# A minibinder meets cytidine deaminase

The target is cytidine deaminase from the Bacteroidota/Chlorobiota group, possibly a single domain of it.

Target sequence: MNKQLRAEMVRRALDARSTSYSPYSRFRVGACILTDDGTLFSGCNVENSSYGLAICAERNAVFQAAFAGKRRVTAVAVSSDEQGFITPCGACRQVISEFADAKTEIILVNAAGKTRSVRFGKIFPTPPALDKLKKR

Starting binder: YEEFDEDDFWEKFYENGIVDEFEWWYDDENDRFYVYMYYEDDGKEYRYLAIYDDDDVYVYDLN

In silico complex, binder last:
Amino acid sequence: MNKQLRAEMVRRALDARSTSYSPYSRFRVGACILTDDGTLFSGCNVENSSYGLAICAERNAVFQAAFAGKRRVTAVAVSSDEQGFITPCGACRQVISEFADAKTEIILVNAAGKTRSVRFGKIFPTPPALDKLKKR
Amino acid sequence: YEEFDEDDFWEKFYENGIVDEFEWWYDDENDRFYVYMYYEDDGKEYRYLAIYDDDDVYVYDLN
């Protein structure tokens, strides 16, 4: 992935963060995902008064990609209001793992705009046995 | 420093699994891209700063 594409993904994740619906936590998250054909999809977190119905930014972006017929995610950028580098939560990692592999680049953007990239396999080292489920 | 083309740089440091994570910065005013890499191998620490100039990557050993 080239430098311009990384920068564009960060810009889109930051823009998506500003669209957050987070009245309960006041914690905004934006995401941008890259599919293997070079298409970008953005999402923001959408909270619910029933917290179990909240949908994270990464998940919203993945759902848009799936609706557009995409099946392979090669990078994910996540922007939040947190000063540290916040990785996707367990539920979002599980959803990402359905379309990603260990090499998928996870770009973390903190509130100061600093960036850290990490390999998805490092934060999700033992994905569910999806290949066994799919070989039917 | 050591000079790489972009593909050789990423193949050497990232695609081969030497680094699992890196910090980066894009200076859009000057069109400069920086990559900071830190890893340990066999108890030794390795620190590199990579700086892009167009399609060339200049890697500086910071150890």
């Amino acid at each position: 992935m080239n430098k311009q594409l990384r920068a564009e993904m960060v810009r889109r994740a930051l823009d998506a963060r500003s669209t957050s619906y987070s009245p309960y936590s006041r914690f905004r998250v934006g995401a941008c995902i890259l599919t293997d054909d070079g298409t970008l999809f953005s999402g923001c977190n959408v909270e619910n008064s029933s917290y179990g119905l909240a949908i994270c930014a990464e998940r919203n972006a993945v759902f848009q990609a799936a609706f557009a017929g995409k099946r392979r995610v090669t990078a994910v950028a996540v922007s939040s209001d947190e000063q540290g580098f916040i990785t996707p939560c367990g539920a979002c990692r599980q959803v990402i793992s359905e379309f990603a592999d260990a090499k998928t680049e996870i770009i973390l953007v903190n509130a100061a705009g600093k960036t850290r990239s990490v390999r998805f396999g490092k934060i999700f080292p033992t994905p569910p046995a999806l290949d066994k489920l799919k070989k039917r | 420093y050591e000079e790489f083309d972009e593909d050789d740089f990423w193949e050497k440091f990232y695609e081969n699994g030497i680094v699992d994570e890196f910090e980066w910065w894009y200076d859009d005013e000057n069109d400069r891209f920086y990559v900071y890499m830190y890893y340990e191998d066999d108890g030794k620490e390795y620190r590199y700063l990579a700086i892009y100039d167009d399609d060339d990557v200049y890697v500086y050993d910071l150890n």

All structures and binding outcomes here are computed predictions; none comes from an assay.

## The second strand and the helix

Binder Phe22 packs against target Ser117 and pairs backbones with it, while Glu23 forms a salt bridge to target Arg116. Can p.Phe22Ser/p.Glu23Gln be regarded as beneficial for engaging the target?

Prediction: No, it is highly detrimental. The mutant finds no reliable binding position. Lost bulk, lost charge or both could be responsible.

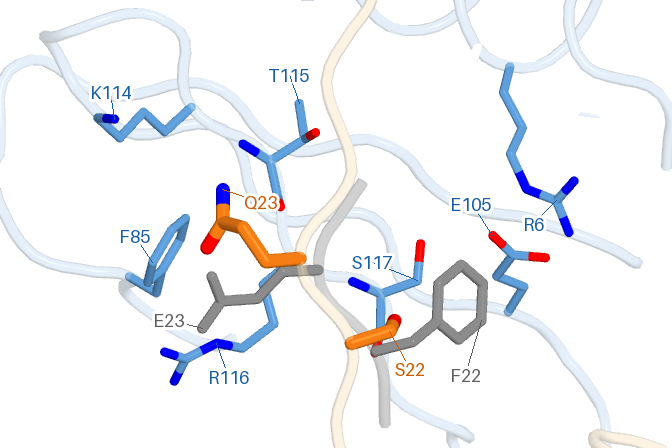
Changes p.Phe22Ser/p.Glu23Gln overlaid on the earlier pose near target Arg116 and Ser117, with old side chains gray, new ones orange and target residues blue. Only one of the repeated predictions is pictured each time, with dashes for its possible hydrogen bonds; the discussion ignores those that don't recur across predictions.

In the binder's helix, Tyr14 rests on target Arg119 and makes a backbone hydrogen bond to it. Would p.Tyr14Trp give a stronger or weaker binder?

Prediction: Stronger, and it becomes the running best. Trp14 keeps those contacts, packs on target Glu105 and Val118, and hydrogen-bonds to Glu105. The larger ring probably covers more surface while offering a well-placed NH. Elsewhere, binder Asp54 gains a backbone hydrogen bond to target Lys3.

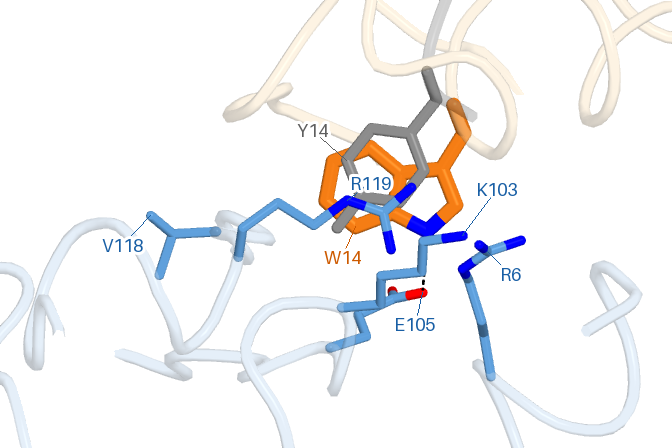
Change p.Tyr14Trp beside target Glu105, Val118 and Arg119.

## Around target Lys3 and Arg116

In the binder's third strand, Phe33 leans on target Lys3 and Glu40 has no lasting target contact. Does p.Phe33Met/p.Glu40Asp strengthen, weaken or preserve binding?

Prediction: Strengthens it, and both changes carry forward. Met33 reaches target Arg6 as well as Lys3, and binder Asp31 gains a hydrogen bond to target Gln4. Flexible methionine may fit these long side chains better, though an indirect effect of Asp40 remains possible.

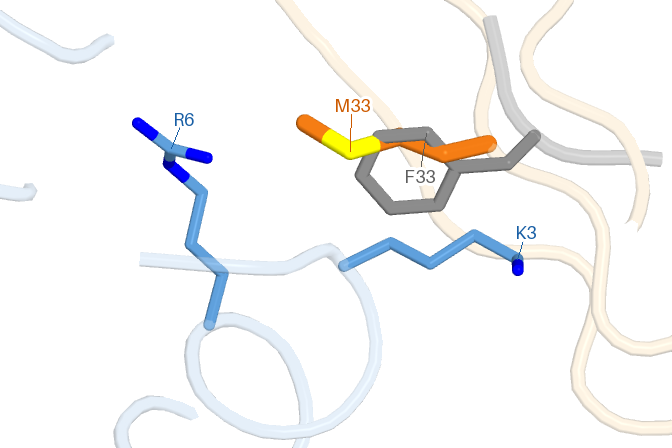
Change p.Phe33Met with target Lys3 and Arg6.

Binder Asp20, Glu23 and Asp31 form salt bridges to target Lys122, Arg116 and Lys3, respectively, and Tyr26 lies against target Lys3 and Ala7. Does p.Asp20Glu/p.Glu23Asp/p.Tyr26Phe/p.Asp31Glu help or hurt?

Prediction: Neither, so the running best stays. Asp23 keeps its bridge and Phe26 its packing. Positions 20 and 31 lose their bridges, while binder Glu15 gains one to target Lys103. With every charge preserved, gains and losses may cancel.

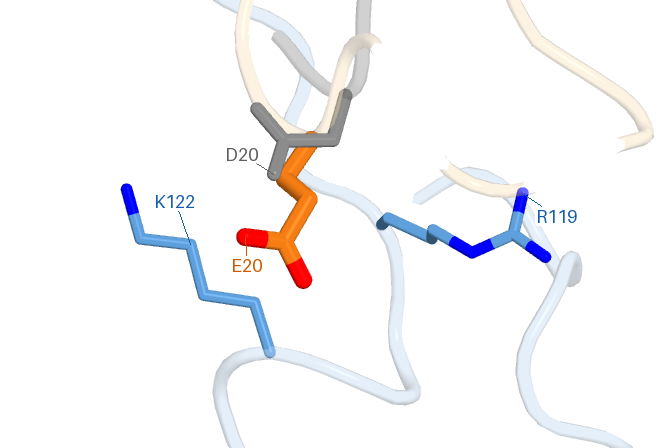
Change p.Asp20Glu near target Arg119 and Lys122.

Binder Glu21 packs on target Val118 and pairs with Lys122, and Glu15 grazes target Arg119. Glu23 and Tyr26 sit as before. Is p.Glu15Gln/p.Glu21Met/p.Glu23Val/p.Tyr26Phe beneficial?

Prediction: No, it is severely detrimental, with no dependable pose. Phe26 was just tolerated, so suspicion falls on removing acids that face a basic surface.

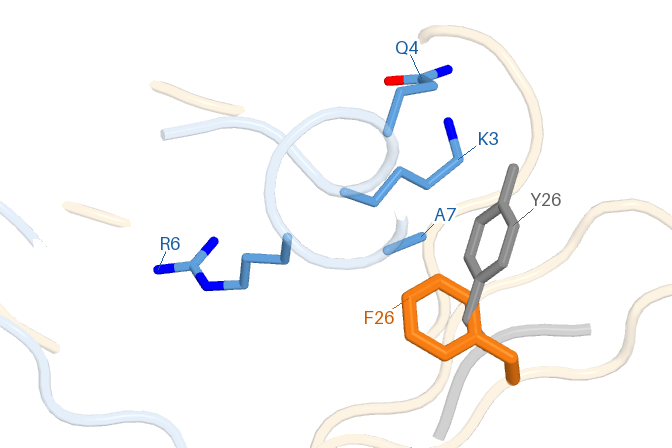
Change p.Tyr26Phe overlaid on the earlier pose by target Lys3 and Ala7.

Binder Glu23 pairs with target Arg116, and Tyr52, in the fourth strand, touches target Lys3. Would p.Glu23His/p.Tyr52Arg bind more strongly or more weakly?

Prediction: Far more weakly; the complex becomes uncertain. Removing an acid by Arg116 and adding a positive charge by Lys3 could each be costly.

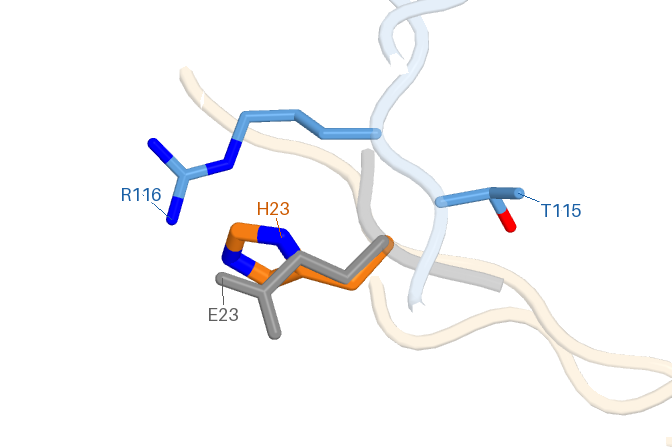
Change p.Glu23His overlaid on the earlier pose near target Thr115 and Arg116.

## The paired strands and their flanks

Binder Phe22 and Glu23 still lie along target Ser117 and Arg116. What is the best estimate for p.Phe22Ile/p.Glu23Gln: binding strengthened, weakened or preserved?

Prediction: Greatly weakened, without a convincing pose. Isoleucine is hydrophobic and suits strands, yet this mutant fares as poorly as the serine version. Their shared Gln23 may be the problem, or position 22 may need its ring.

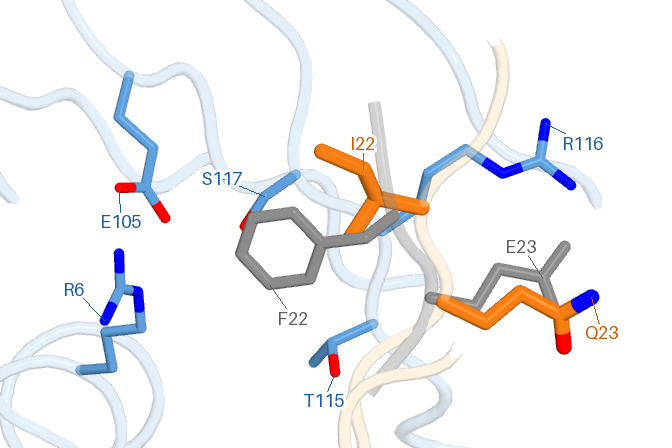
Changes p.Phe22Ile/p.Glu23Gln overlaid on the earlier pose beside target Arg116 and Ser117.

Binder Trp14 covers target Glu105, Val118 and Arg119, while Arg32 only brushes target Lys3. Does p.Trp14Asp/p.Arg32Trp help or hurt?

Prediction: It hurts badly, and no clear binding mode emerges. Aspartate would give up the ring's packing and put negative charge near Glu105, though Trp32 may contribute too.

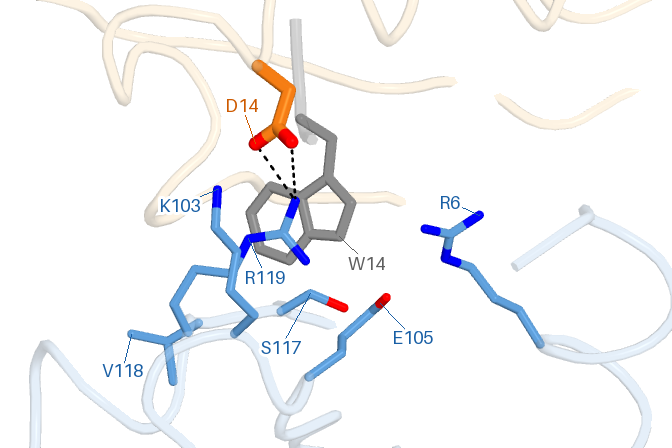
Change p.Trp14Asp near target Glu105, Val118 and Arg119.

With binder Trp14 on that same patch and Glu23 at target Arg116, can p.Trp14Gln/p.Glu23Ala be considered beneficial?

Prediction: No, it is very detrimental, leaving the binder's placement unresolved. Glutamine can donate a hydrogen bond but lacks a broad flat face, and alanine cannot form a salt bridge. Either loss might suffice.

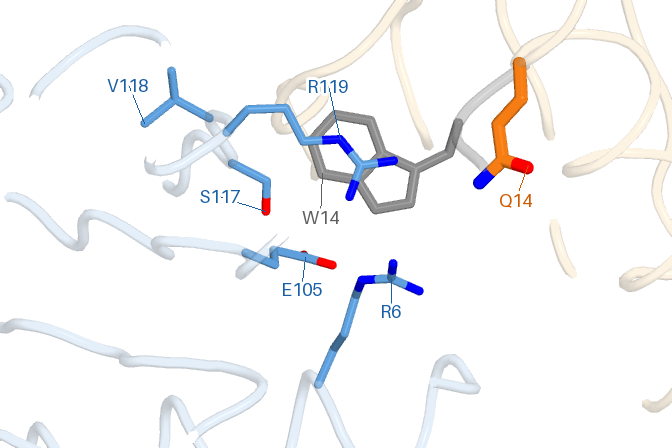
Change p.Trp14Gln overlaid on the earlier pose by target Glu105, Val118 and Arg119.

Binder Glu21 meets target Val118 and Lys122, while Trp25 scarcely reaches target Thr115. Is p.Glu21Leu/p.Trp25Ser a stronger or weaker binder?

Prediction: Much weaker, with no trustworthy pose. Leucine cannot pair with Lys122, and losing Trp25 might unsettle the binder's own fold.

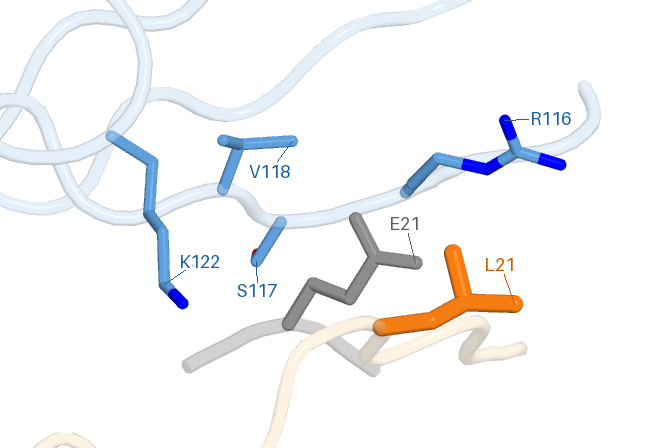
Change p.Glu21Leu near target Val118 and Lys122.

Binder Glu15 skims target Arg119, and Ile18, in the following loop, makes no steady target contact. Does p.Glu15Asp/p.Ile18Leu strengthen, weaken or preserve binding?

Prediction: Strengthens it, making this the running best. Asp15 only grazes target Lys103 and Arg119, and Leu18 stays off the interface. The contacts do not explain the gain.

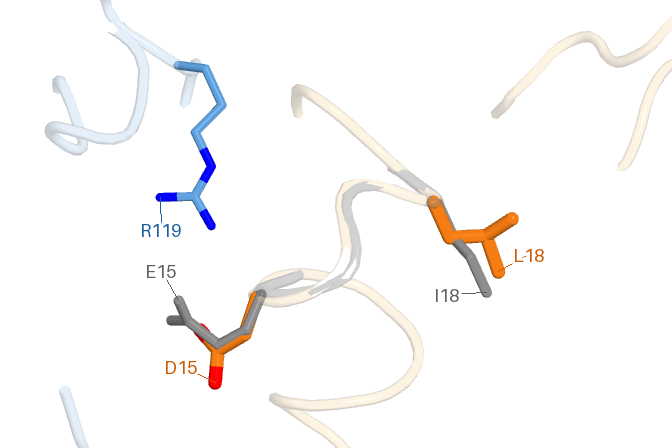
Changes p.Glu15Asp/p.Ile18Leu with target Arg119.

Binder Glu21 and Phe22 line target Val118 and Ser117, Asp28 brushes target Arg11, and Asp31 bonds to target Lys3 and Gln4. Does p.Glu21Leu/p.Phe22Met/p.Asp28Ser/p.Asp31Gly help or hurt?

Prediction: It hurts greatly; the mutant has no well-defined pose. Stripping acids from beside basic target residues is a plausible cause, but the ring at 22 disappears too.

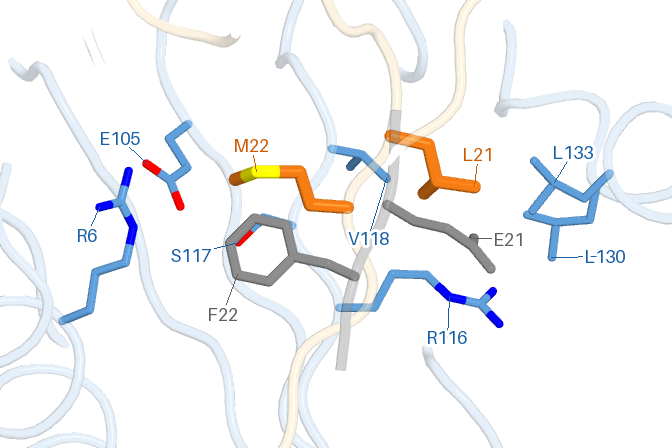
Changes p.Glu21Leu/p.Phe22Met near target Arg116, Ser117 and Val118.

Binder Glu6 barely meets target Asn2, while Glu21, Phe22 and Glu23 run along target Val118, Ser117 and Arg116. Is p.Glu6Phe/p.Glu21Ala/p.Phe22Tyr/p.Glu23Leu beneficial?

Prediction: No, it is strongly detrimental, and placement is again unreliable. An aromatic ring remains at 22, suggesting that the lost negative charges matter.

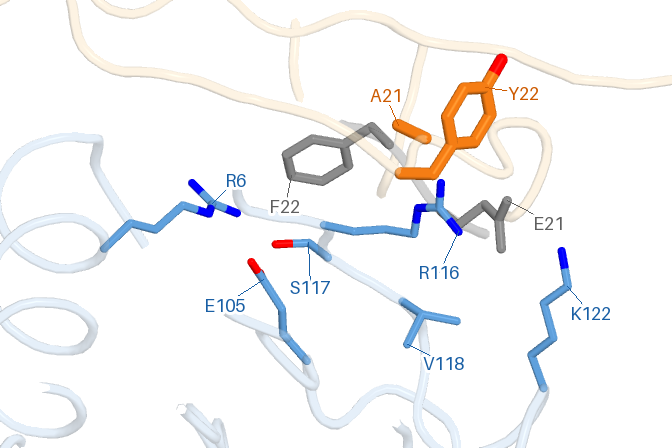
Changes p.Glu21Ala/p.Phe22Tyr overlaid on the earlier pose by target Ser117, Val118 and Lys122.

## The target's N-terminal region and the strand edge

Binder Tyr1 has no stable target contact, and Tyr52 packs on target Lys3. Would p.Tyr1Gly/p.Tyr52Ile make a stronger or weaker binder?

Prediction: Stronger, and both changes are kept. Ile52 still packs on Lys3, while binder Glu6 now rests on target Asn2 and hydrogen-bonds to the Lys3 backbone. Smaller side chains may let this end settle closer, though neither change is tested alone.

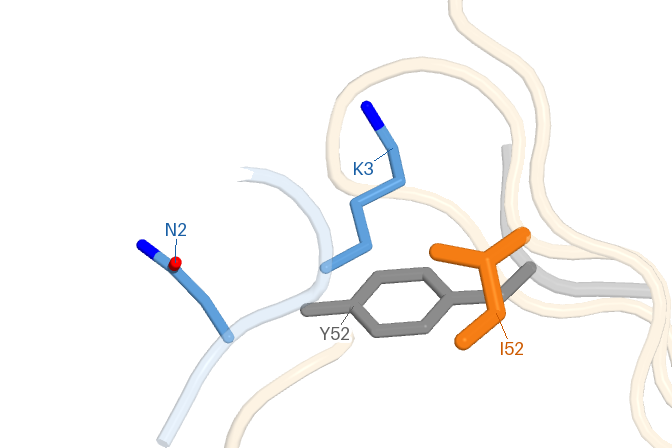
Change p.Tyr52Ile beside target Asn2 and Lys3.

Binder Glu6 now holds target Asn2 and Lys3, and Asp31 forms a salt bridge to Lys3. Does p.Glu6Ser/p.Asp31Asn strengthen, weaken or preserve binding?

Prediction: Weakens it. Ser6 loses steady contact, and Asn31 hydrogen-bonds to Lys3 without the charge pairing. That lysine appears to prefer acidic neighbors with enough reach.

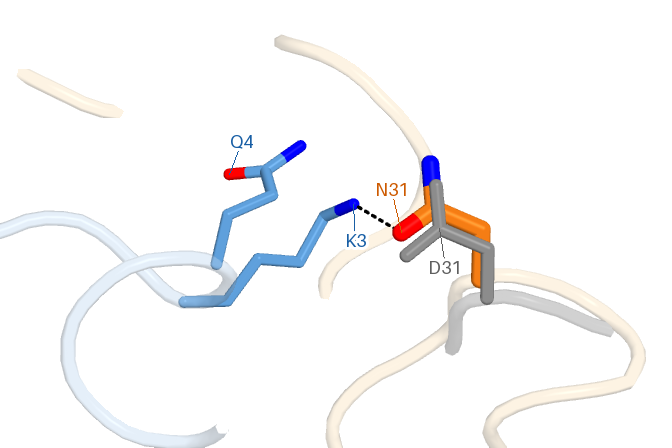
Change p.Asp31Asn near target Lys3 and Gln4.

Binder Asp54, in a loop, now only grazes target Lys3. Tyr46, Val57 and Asp61 make no lasting target contact. Does p.Tyr46Lys/p.Asp54Gly/p.Val57Ala/p.Asp61Gln help or hurt?

Prediction: It helps, and all four changes join the running best. Gly54 makes a backbone hydrogen bond to Lys3, while binder Asp31 loses its own. Glycine may let the loop bend closer, but the other changes could act through the fold.

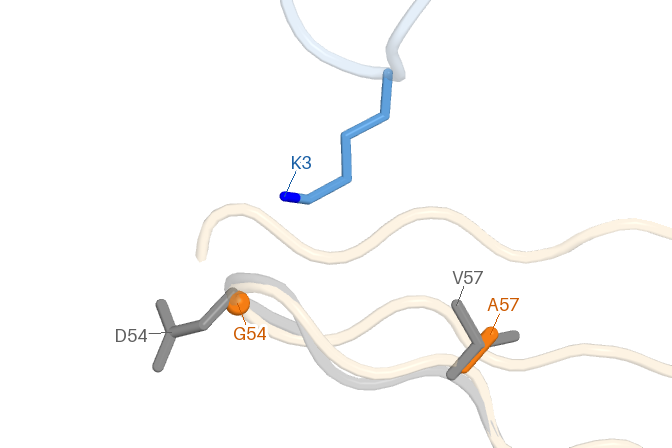
Changes p.Asp54Gly/p.Val57Ala with target Lys3.

Binder Phe22 and Glu23 pack on target Ser117 and Arg116, Tyr26 on Lys3 and Ala7, and Asp31 bonds to Lys3 and Gln4. Is p.Phe22Leu/p.Glu23Asp/p.Tyr26Phe/p.Asp31Tyr beneficial?

Prediction: No, it is sharply detrimental, yielding no credible pose. Asp23 and Phe26 were tolerated in an earlier background, making Leu22 and Tyr31 the likelier causes.

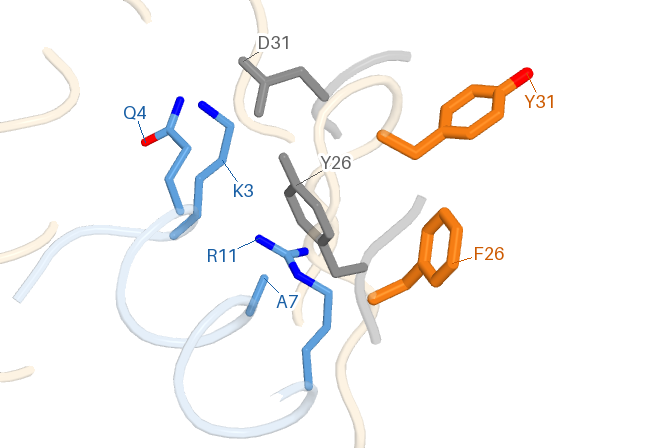
Changes p.Tyr26Phe/p.Asp31Tyr overlaid on the earlier pose near target Lys3, Gln4 and Ala7.

Binder Glu23 rests on target Arg116, and Asp31 pairs with target Lys3. Would p.Glu23Ser/p.Asp31Ile be a stronger or weaker binder?

Prediction: Far weaker, with no settled position on the target. Again, acids beside basic residues are removed, probably costing electrostatic attraction.

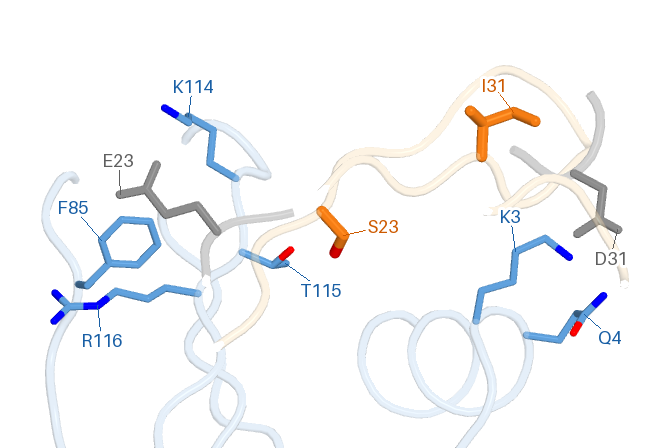
Changes p.Glu23Ser/p.Asp31Ile overlaid on the earlier pose by target Lys3, Gln4 and Arg116.

## What this target wants

The overall best is the mutant that adds p.Tyr46Lys/p.Asp54Gly/p.Val57Ala/p.Asp61Gln to the earlier accepted changes. It is predicted to bind far better than the start, with a confidently modelled interface.

Final binder: GEEFDEDDFWEKFWDNGLVDEFEWWYDDENDRMYVYMYYDDDGKEKRYLAIIDGDDAYVYQLN

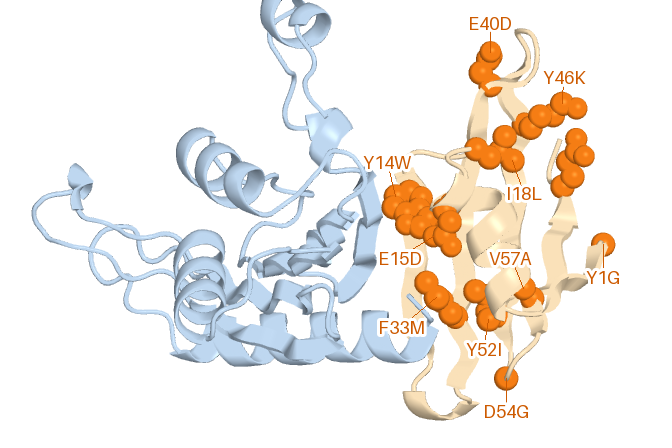
The final complex, with the target pale blue, the binder pale orange and side chains that differ from the start as orange spheres.

The predictions favor a binder whose residues 20, 22 and 24 pair backbones with target Arg119, Ser117 and Thr115. Large aromatics surround this pairing. Binder Trp14, the only change tested alone, improves on tyrosine over target Glu105, Val118 and Arg119. Trp24 packs on target Arg6, Val10 and Ile107, and Trp10 on Arg6, though neither is varied. Phe22 is worth keeping, even if its replacements always come with other changes.

They also favor acids facing the target's basic side chains: binder 20 and 21 at Lys122, 23 at Arg116, 28 at Arg11, and 6 and 31 at Lys3. Around Lys3, the preferred design adds an aromatic at 26, hydrophobic Met33 and Ile52, and a backbone contact from Gly54.

Avoid small or polar replacements for the ring at 14, and avoid neutralizing 21, 23 or 31. Every mutant that does so is predicted to bind worse, although each carries several changes and the blame cannot be divided exactly.